Client: What is the target, and where does the binder sit?

Consultant: It is a DUF4085 family protein from Anoxybacillus, possibly just one domain of it. The site spans helices, strands and loops, mixing aromatic side chains with many acidic ones.

Client: The target sequence is: MVKYYTFELWGDQSPEAEKQWLRNDKAYYERVKFLKKRISDEAYKILVEKGFHDYTLNEFKVIQEGYDFRKWKIKVEMVVTNEIETWKIKVENVKKIFINHNGTSDDTGFDDWGYEELLDVDESTLSFEILFASGSTILLHFPNNNIFVKQIK

The starting design, an 80-residue minibinder, is: ERRYPFIGRYGGYPADVEVIIPDADLRNLGLKRVRLNVRARDADDELHEFSARRYVHLRRDDDGNLWVRTHPREPWVRIA

Structure prediction before any mutation:
């Protein structure tokens, strides 16, 4: 569940909600900066400083790979695009995948990528959570230094 | 509808933006899906021009000025 950029606050027009949104925005940036050493500089620049607001999620792939007898690793690959560029996000050694999607009658799918949150689960595990304009979310858990970004267009 | 130019960002890149707001949305501000005409330069300084429909936050301050914010990581911009 997203902690700072919530669907309810995003849509709430009251002055109280605006004030809370701004407090949450400040709190997120104060918290996420302590995770900077737990991912690469490039991943931090792109996932925290830049973000993918108003991008479309074109691909979400879950790949299970064997590496030893009865041992498998799960990798997730995402392709996100807008009018200017396309990026691939790769997450390795995925420990949790949770997708909360409720379809809509207007066939908008997930709709726009709204906001993302990079948080700690514990000292060795991070979470990356995406809130979409549909209210849908994708949550991934993975170890430190297991999320990568690459511009592919 | 009303058109308001401002300088902002799109996809994390600097952009000249024209926000096009229907009269109904001017009478009922908040989170609105509106048309943007965007002129943005990417990391290679290449110009991209396009139209898109995007969610923005619209508010009016105590003095009656109109403000837009397209991303919580961006400052509010006065457009009227």
């Amino acid at each position: 569940m997203v902690k700072y950029y919530t669907f309810e606050l995003w849509g709430d027009q009251s002055p109280e909600a605006e004030k809370q949104w701004l407090r949450n925005d400040k709190a997120y940036y104060e918290r996420v900066k302590f995770l900077k050493k737990r991912i690469s500089d490039e991943a931090y620049k792109i996932l925290v400083e830049k973000g993918f607001h108003d991008y479309t999620l074109n691909e979400f792939k879950v790949i299970q790979e064997g590496y030893d007898f009865r041992k498998w690793k799960i990798k997730v690959e995402m392709v996100v695009t807008n009018e200017i560029e396309t990026w691939k996000i790769k997450v390795e050694n995925v420990k949790k995948i949770f997708i909360n999607h409720n379809g809509t009658s207007d066939d908008t799918g997930f709709d726009d990528w709204g906001y993302e949150e990079l948080l700690d689960v514990d000292e060795s595990t991070l979470s990356f959570e995406i809130l979409f304009a549909s209210g849908s979310t994708i949550l991934l858990h993975f170890p430190n230094n297991n999320i990568f970004v690459k511009q592919i267009k | 509808e009303r058109r308001y130019p401002f300088i902002g960002r799109y996809g994390g890149y600097p952009a000249d933006v024209e926000v096009i707001i229907p009269d109904a949305d001017l009478r009922n501000l908040g989170l609105k899906r509106v048309r943007l005409n965007v002129r943005a330069r990417d990391a290679d300084d290449e110009l991209h021009e396009f139209s898109a429909r995007r969610y923005v936050h619209l508010r009016r301050d105590d003095d009656g000025n109109l403000w837009v914010r397209t991303h919580p990581r961006e400052p509010w911009v006065r457009i009227a």

How should I read your answers?

Consultant: Every structure and every gain, loss or tie is computed, not measured. Substitutions are always in the binder, and each variant is built on and compared with the current lead, initially the starting design.

Client: Take Arg53 to Phe, Tyr55 to His and Pro72 to His. Arg53 grazes target Asp112, Tyr55 rests on target Ala133, and Pro72 lies against target Tyr5, Trp21 and Tyr115. Is this a predicted upgrade or downgrade?

Consultant: An upgrade, and it becomes the current lead. The pose shifts. His55 keeps Ala133 and adds hydrogen bonds to Asp112, while His72 meets target Trp10 and Trp21 and hydrogen-bonds to Tyr115. Phe53 still only grazes Asp112. Histidine's combination of a flat ring and polar nitrogens may suit this mixed surface, but no substitution can be credited alone.

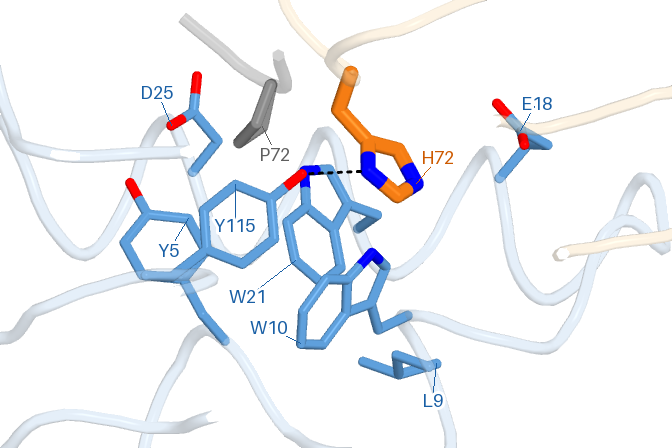
Pro72 to His near target Trp10, Trp21 and Tyr115, with the old side chain gray, the new one orange and target residues blue. The close-ups each come from a single predicted structure, whose polar contacts are dashed; only those that persist from model to model count as bonds in the text.

Client: Loop residue Arg73 hydrogen-bonds to target Tyr5 and Tyr29, leans on Tyr29 and forms a salt bridge with Asp25. Does Arg73 to Trp compromise modelled binding?

Consultant: No, it roughly matches the current lead, which stays. Trp73 only packs against Asp25, and binder His72 loses two target partners, Trp10 and Tyr115. The contacts don't explain the tie.

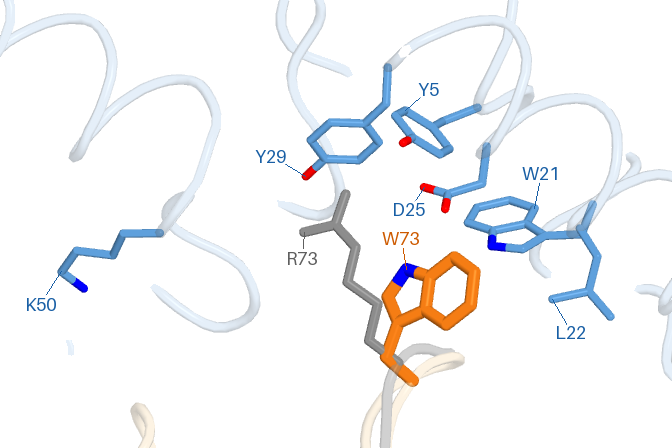
Arg73 to Trp near target Tyr5, Asp25 and Tyr29.

Client: Consider Leu31 to Arg, Arg69 to Lys and His72 to Ser. On the target, Leu31 covers Trp10 and Gly11, Arg69 pairs with Glu18, and His72 touches Trp10, Trp21 and Tyr115. Characterise the predicted outcome.

Consultant: Greatly impaired binding. Lys69 keeps the salt bridge, Arg31 still touches Trp10 and reaches Ala133's backbone, and Ser72 hydrogen-bonds to Trp21 and Tyr115 but leaves Trp10. Poorer nonpolar cover around Trp10 could be responsible.

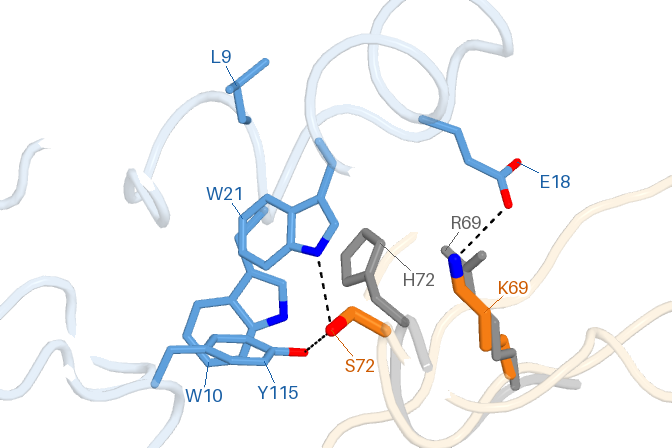
His72 to Ser and Arg69 to Lys near target Trp10, Glu18, Trp21 and Tyr115.

Client: Strand residue Arg59 only brushes target Gln13. Is Arg59 to Val an expected upgrade or downgrade?

Consultant: A downgrade. Val59 makes no lasting contact, and two other hydrogen bonds disappear: binder Arg54 to target Thr56, and binder Leu58's backbone to Gln13. The effect may be indirect, through the strand's positioning.

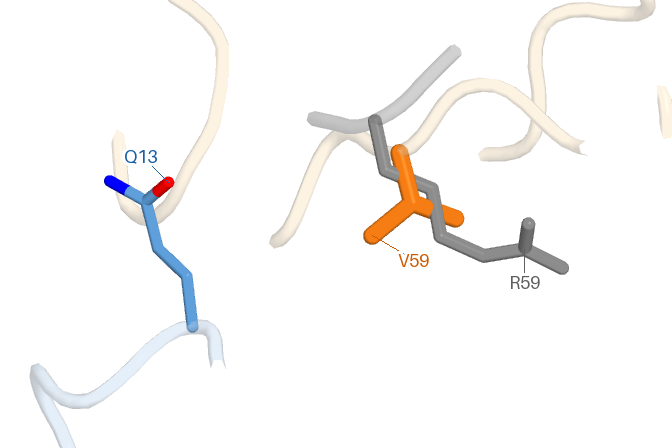
Arg59 to Val near target Gln13.

Client: Leu31 and His72 both touch target Trp10, and Asp42 skims target Ile84. Do Leu31 to Thr, Asp42 to Tyr and His72 to Met compromise predicted binding?

Consultant: Yes, severely. Tyr42 gains target Asn82, Ile84 and Glu85, Thr31 hydrogen-bonds to target Gln13, and Met72 holds target Trp21 and Tyr115. But neither 31 nor 72 now touches Trp10, which again may matter, though the substitutions can't be separated.

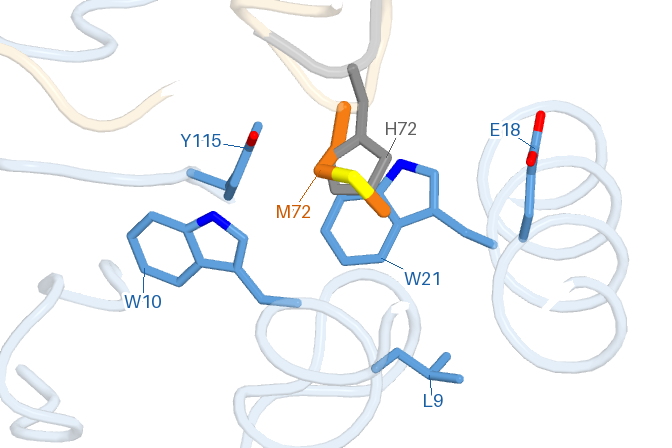
His72 to Met near target Trp10, Trp21 and Tyr115.

Client: Strand residue Arg54 lies against target Asp54, hydrogen-bonds to its backbone and to Thr56, and forms a salt bridge with Asp112. Characterise the computed outcome of Arg54 to Gln.

Consultant: Greatly impaired binding, with no reliable placement on the target. Glutamine is shorter and neutral, so this acidic spot probably needs reach, positive charge or both.

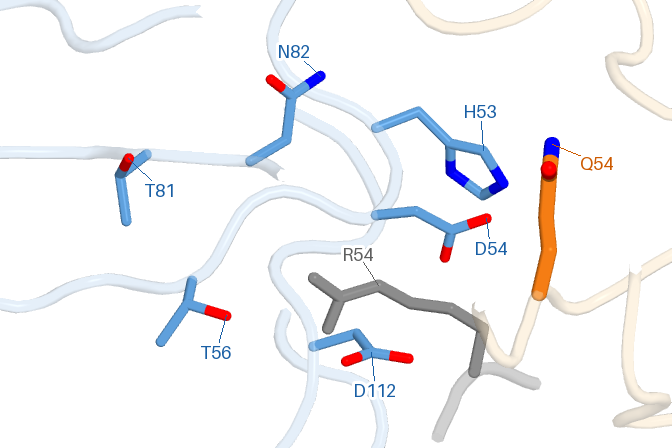
Arg54 to Gln near target Asp54, Thr56 and Asp112.

Client: What about Tyr13 to His, Phe50 to Tyr and Leu58 to Gln? On the target, Tyr13 covers Ile84 and hydrogen-bonds to Glu85, Phe50 rests on Glu83 and Ile84, and Leu58's backbone bonds to Gln13. A predicted upgrade or downgrade?

Consultant: A large downgrade, and the docking becomes uncertain. All three add polarity, two of them beside the greasy Ile84, which may weaken that patch. The blame can't be divided.

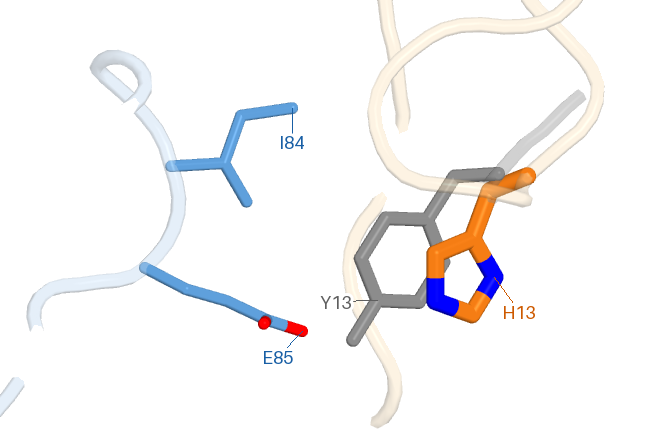
Tyr13 to His near target Ile84 and Glu85, with the variant laid onto the earlier design's pose.

Client: Return to Arg54, with its target partners Asp54, Thr56 and Asp112. Does Arg54 to Asn compromise expected binding?

Consultant: Yes, heavily. Asn54 still touches target Asp54 but loses the hydrogen bonds and the salt bridge. As with glutamine, a short neutral amide seems unable to serve this site.

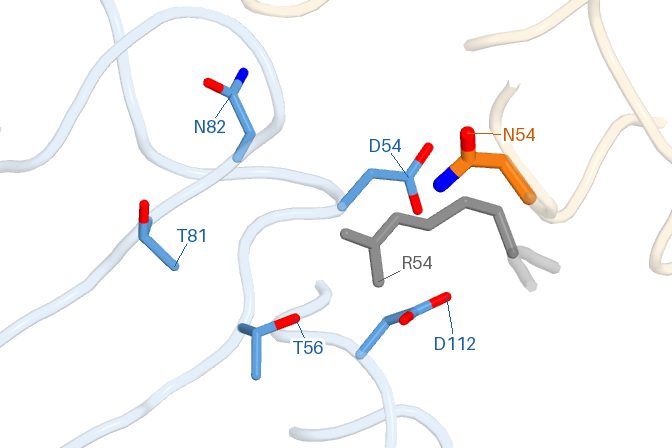
Arg54 to Asn near target Asp54, Thr56 and Asp112.

Client: Take Gly11 to Gln, Tyr13 to Phe and Arg69 to His. Gly11 grazes target Asn82, Tyr13 holds target Ile84 and Glu85, and Arg69 pairs with target Glu18. Characterise the modelled outcome.

Consultant: Greatly impaired binding, without a trustworthy pose. Phenylalanine lacks tyrosine's hydroxyl, histidine is a poor salt-bridge partner, and glutamine may strain a loop built around glycine. Any could contribute.

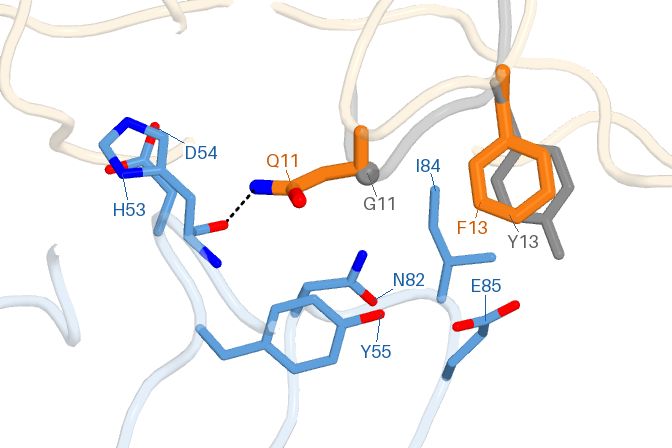
Tyr13 to Phe and Gly11 to Gln near target Asn82, Ile84 and Glu85.

Client: Strand residue Phe50 sits against target Glu83 and Ile84. Is Phe50 to Arg a predicted upgrade or downgrade?

Consultant: A large downgrade, with no dependable pose. Despite the nearby glutamate, this position appears to need nonpolar packing against Ile84 more than a complementary charge.

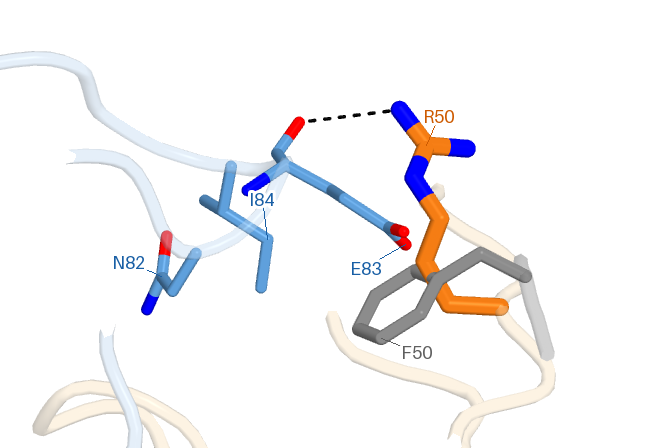
Phe50 to Arg near target Glu83 and Ile84.

Client: Consider Asn28 to Asp, Arg54 to Lys and His71 to Trp. Asn28 has no stable contact, Arg54 engages target Asp54, Thr56 and Asp112, and His71 lies on target His53. Do they compromise computed binding?

Consultant: No, it's an improvement, and all three pass into the current lead. Lys54 gives up Thr56 but keeps Asp54 and the Asp112 salt bridge, supporting the case for a long, positive side chain. Trp71 spans target His53 and Tyr115, while Asp28 stays clear. The larger ring plausibly helps, but its share isn't isolated.

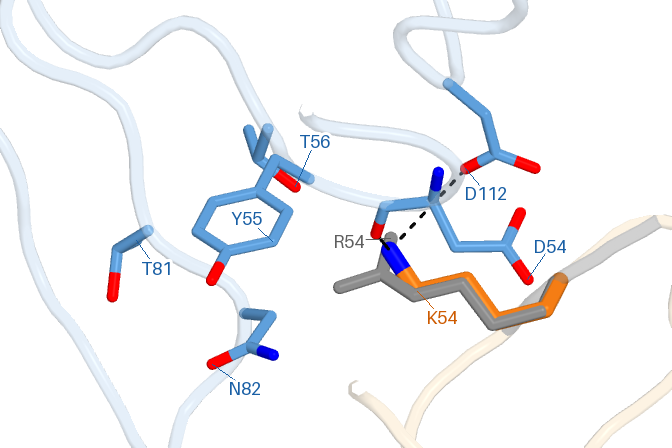
Arg54 to Lys near target Asp54, Thr56 and Asp112.

Client: Strand residue Ile7 makes no lasting target contact. Characterise the predicted outcome of Ile7 to Arg.

Consultant: Essentially unchanged binding, so the current lead stays. Binder Tyr10 regains a hydrogen bond to target Asn82's backbone, but Arg7 has no steady partner, probably being too distant to use its charge.

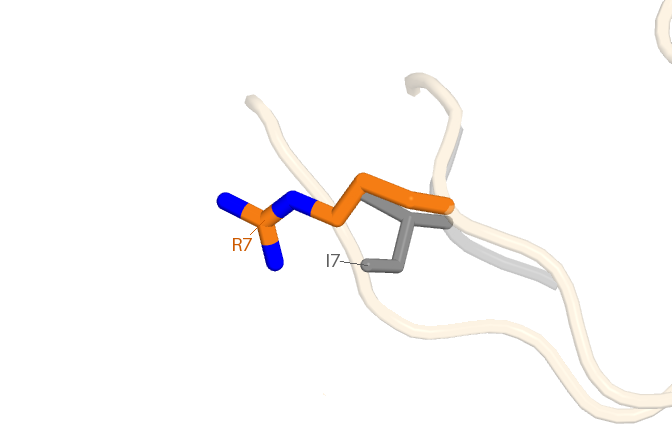
Ile7 to Arg, with no target residue close enough to draw.

Client: Take Tyr10 to Ile, Arg59 to Ala and Trp71 to Arg. On the target, Tyr10 covers Asn82 and Ile84, Arg59 brushes Gln13, and Trp71 spans His53 and Tyr115. An expected upgrade or downgrade?

Consultant: A downgrade. Ile10 hardly reaches Ile84, Arg71 keeps only His53, and Ala59 still brushes Gln13. Binder Lys54 also switches its salt bridge from target Asp112 to Glu83. Removing two broad rings likely costs packing.

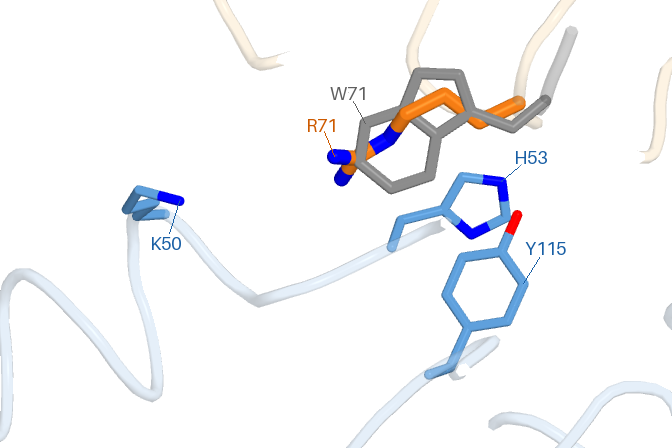
Trp71 to Arg near target His53 and Tyr115.

Client: His55 bonds to target Asp112 and rests on Ala133, His57 lies on target Trp10 and bonds to Gln13, and Arg59 skims Gln13. Do His55 to Tyr, His57 to Gln and Arg59 to Lys compromise predicted binding?

Consultant: Yes, they do. Tyr55 keeps Ala133 but trades Asp112 for target Asp111, Gln57 only grazes its two partners, and Lys59 has no stable contact. The histidines seem to fit better, though the change at 59 may contribute.

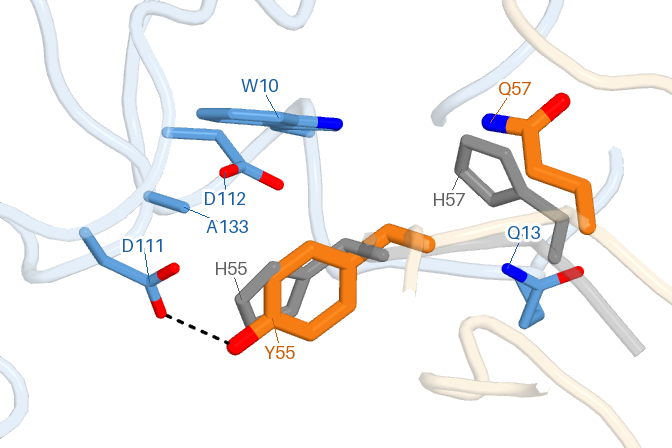
His55 to Tyr and His57 to Gln near target Trp10, Gln13, Asp111 and Asp112.

Client: Strand residue Val17 has no steady contact with the target. Characterise the modelled outcome of Val17 to Tyr.

Consultant: Improved binding, making this the current lead. Tyr17 also stays off the target. Binder Tyr10 regains its bond to target Asn82's backbone, but that happened with Ile7 to Arg without benefit, so the contacts don't explain the gain.

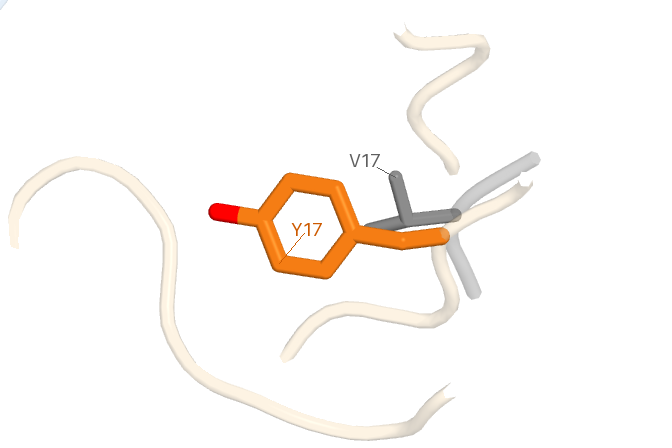
Val17 to Tyr, with no target residue close enough to draw.

Client: Consider Lys54 to Glu, Arg69 to Tyr and Arg73 to Gln. They currently form salt bridges with target Asp112, Glu18 and Asp25, respectively. A predicted upgrade or downgrade?

Consultant: A large downgrade, leaving no credible pose. Three positive charges vanish and a negative one faces the target's aspartates, so lost attraction and new repulsion are the likely causes.

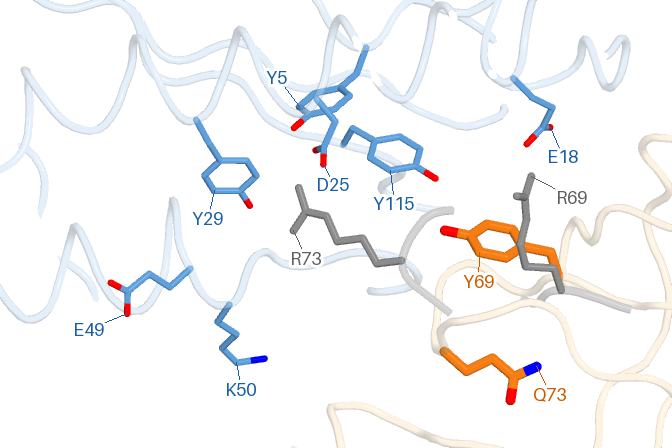
Arg73 to Gln and Arg69 to Tyr near target Glu18, Asp25 and Tyr29, with the variant laid onto the earlier design's pose.

Client: Which design comes out best overall?

Consultant: The Val17 to Tyr variant, which also carries Asp28, Phe53, Lys54, His55, Trp71 and His72. It is predicted to bind far better than the start, with a confidently modelled interface.

Its sequence is: ERRYPFIGRYGGYPADYEVIIPDADLRDLGLKRVRLNVRARDADDELHEFSAFKHVHLRRDDDGNLWVRTWHREPWVRIA

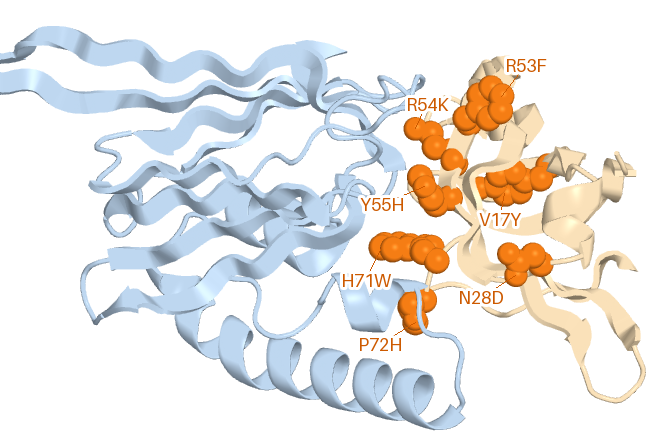
The whole final complex, with the target pale blue, the binder pale orange and side chains that differ from the start as orange spheres.

Client: What does this target want from a binder?

Consultant: The predictions favor a long, positive side chain at binder 54, lysine or arginine, facing target Asp54 and Asp112. They also favor Phe50 against target Ile84, which binder Tyr10, Tyr13 and His48 help surround. Single substitutions give the clearest evidence for 54 and 50.

Less certainly, they favor binder Leu31, His57 and His72 around target Trp10, His55 bonding to target Asp112, and a broad ring at 71 across target His53 and Tyr115. Binder Arg33, Arg69 and Arg73 add salt bridges, although tryptophan does about as well at 73. Binder Tyr17 and Arg59 are favored despite little or no direct contact.

The predictions argue against neutral amides or an acid at 54, arginine at 50, and uncovering target Trp10 or Ile84. New hydrogen bonds elsewhere don't appear to repay those losses.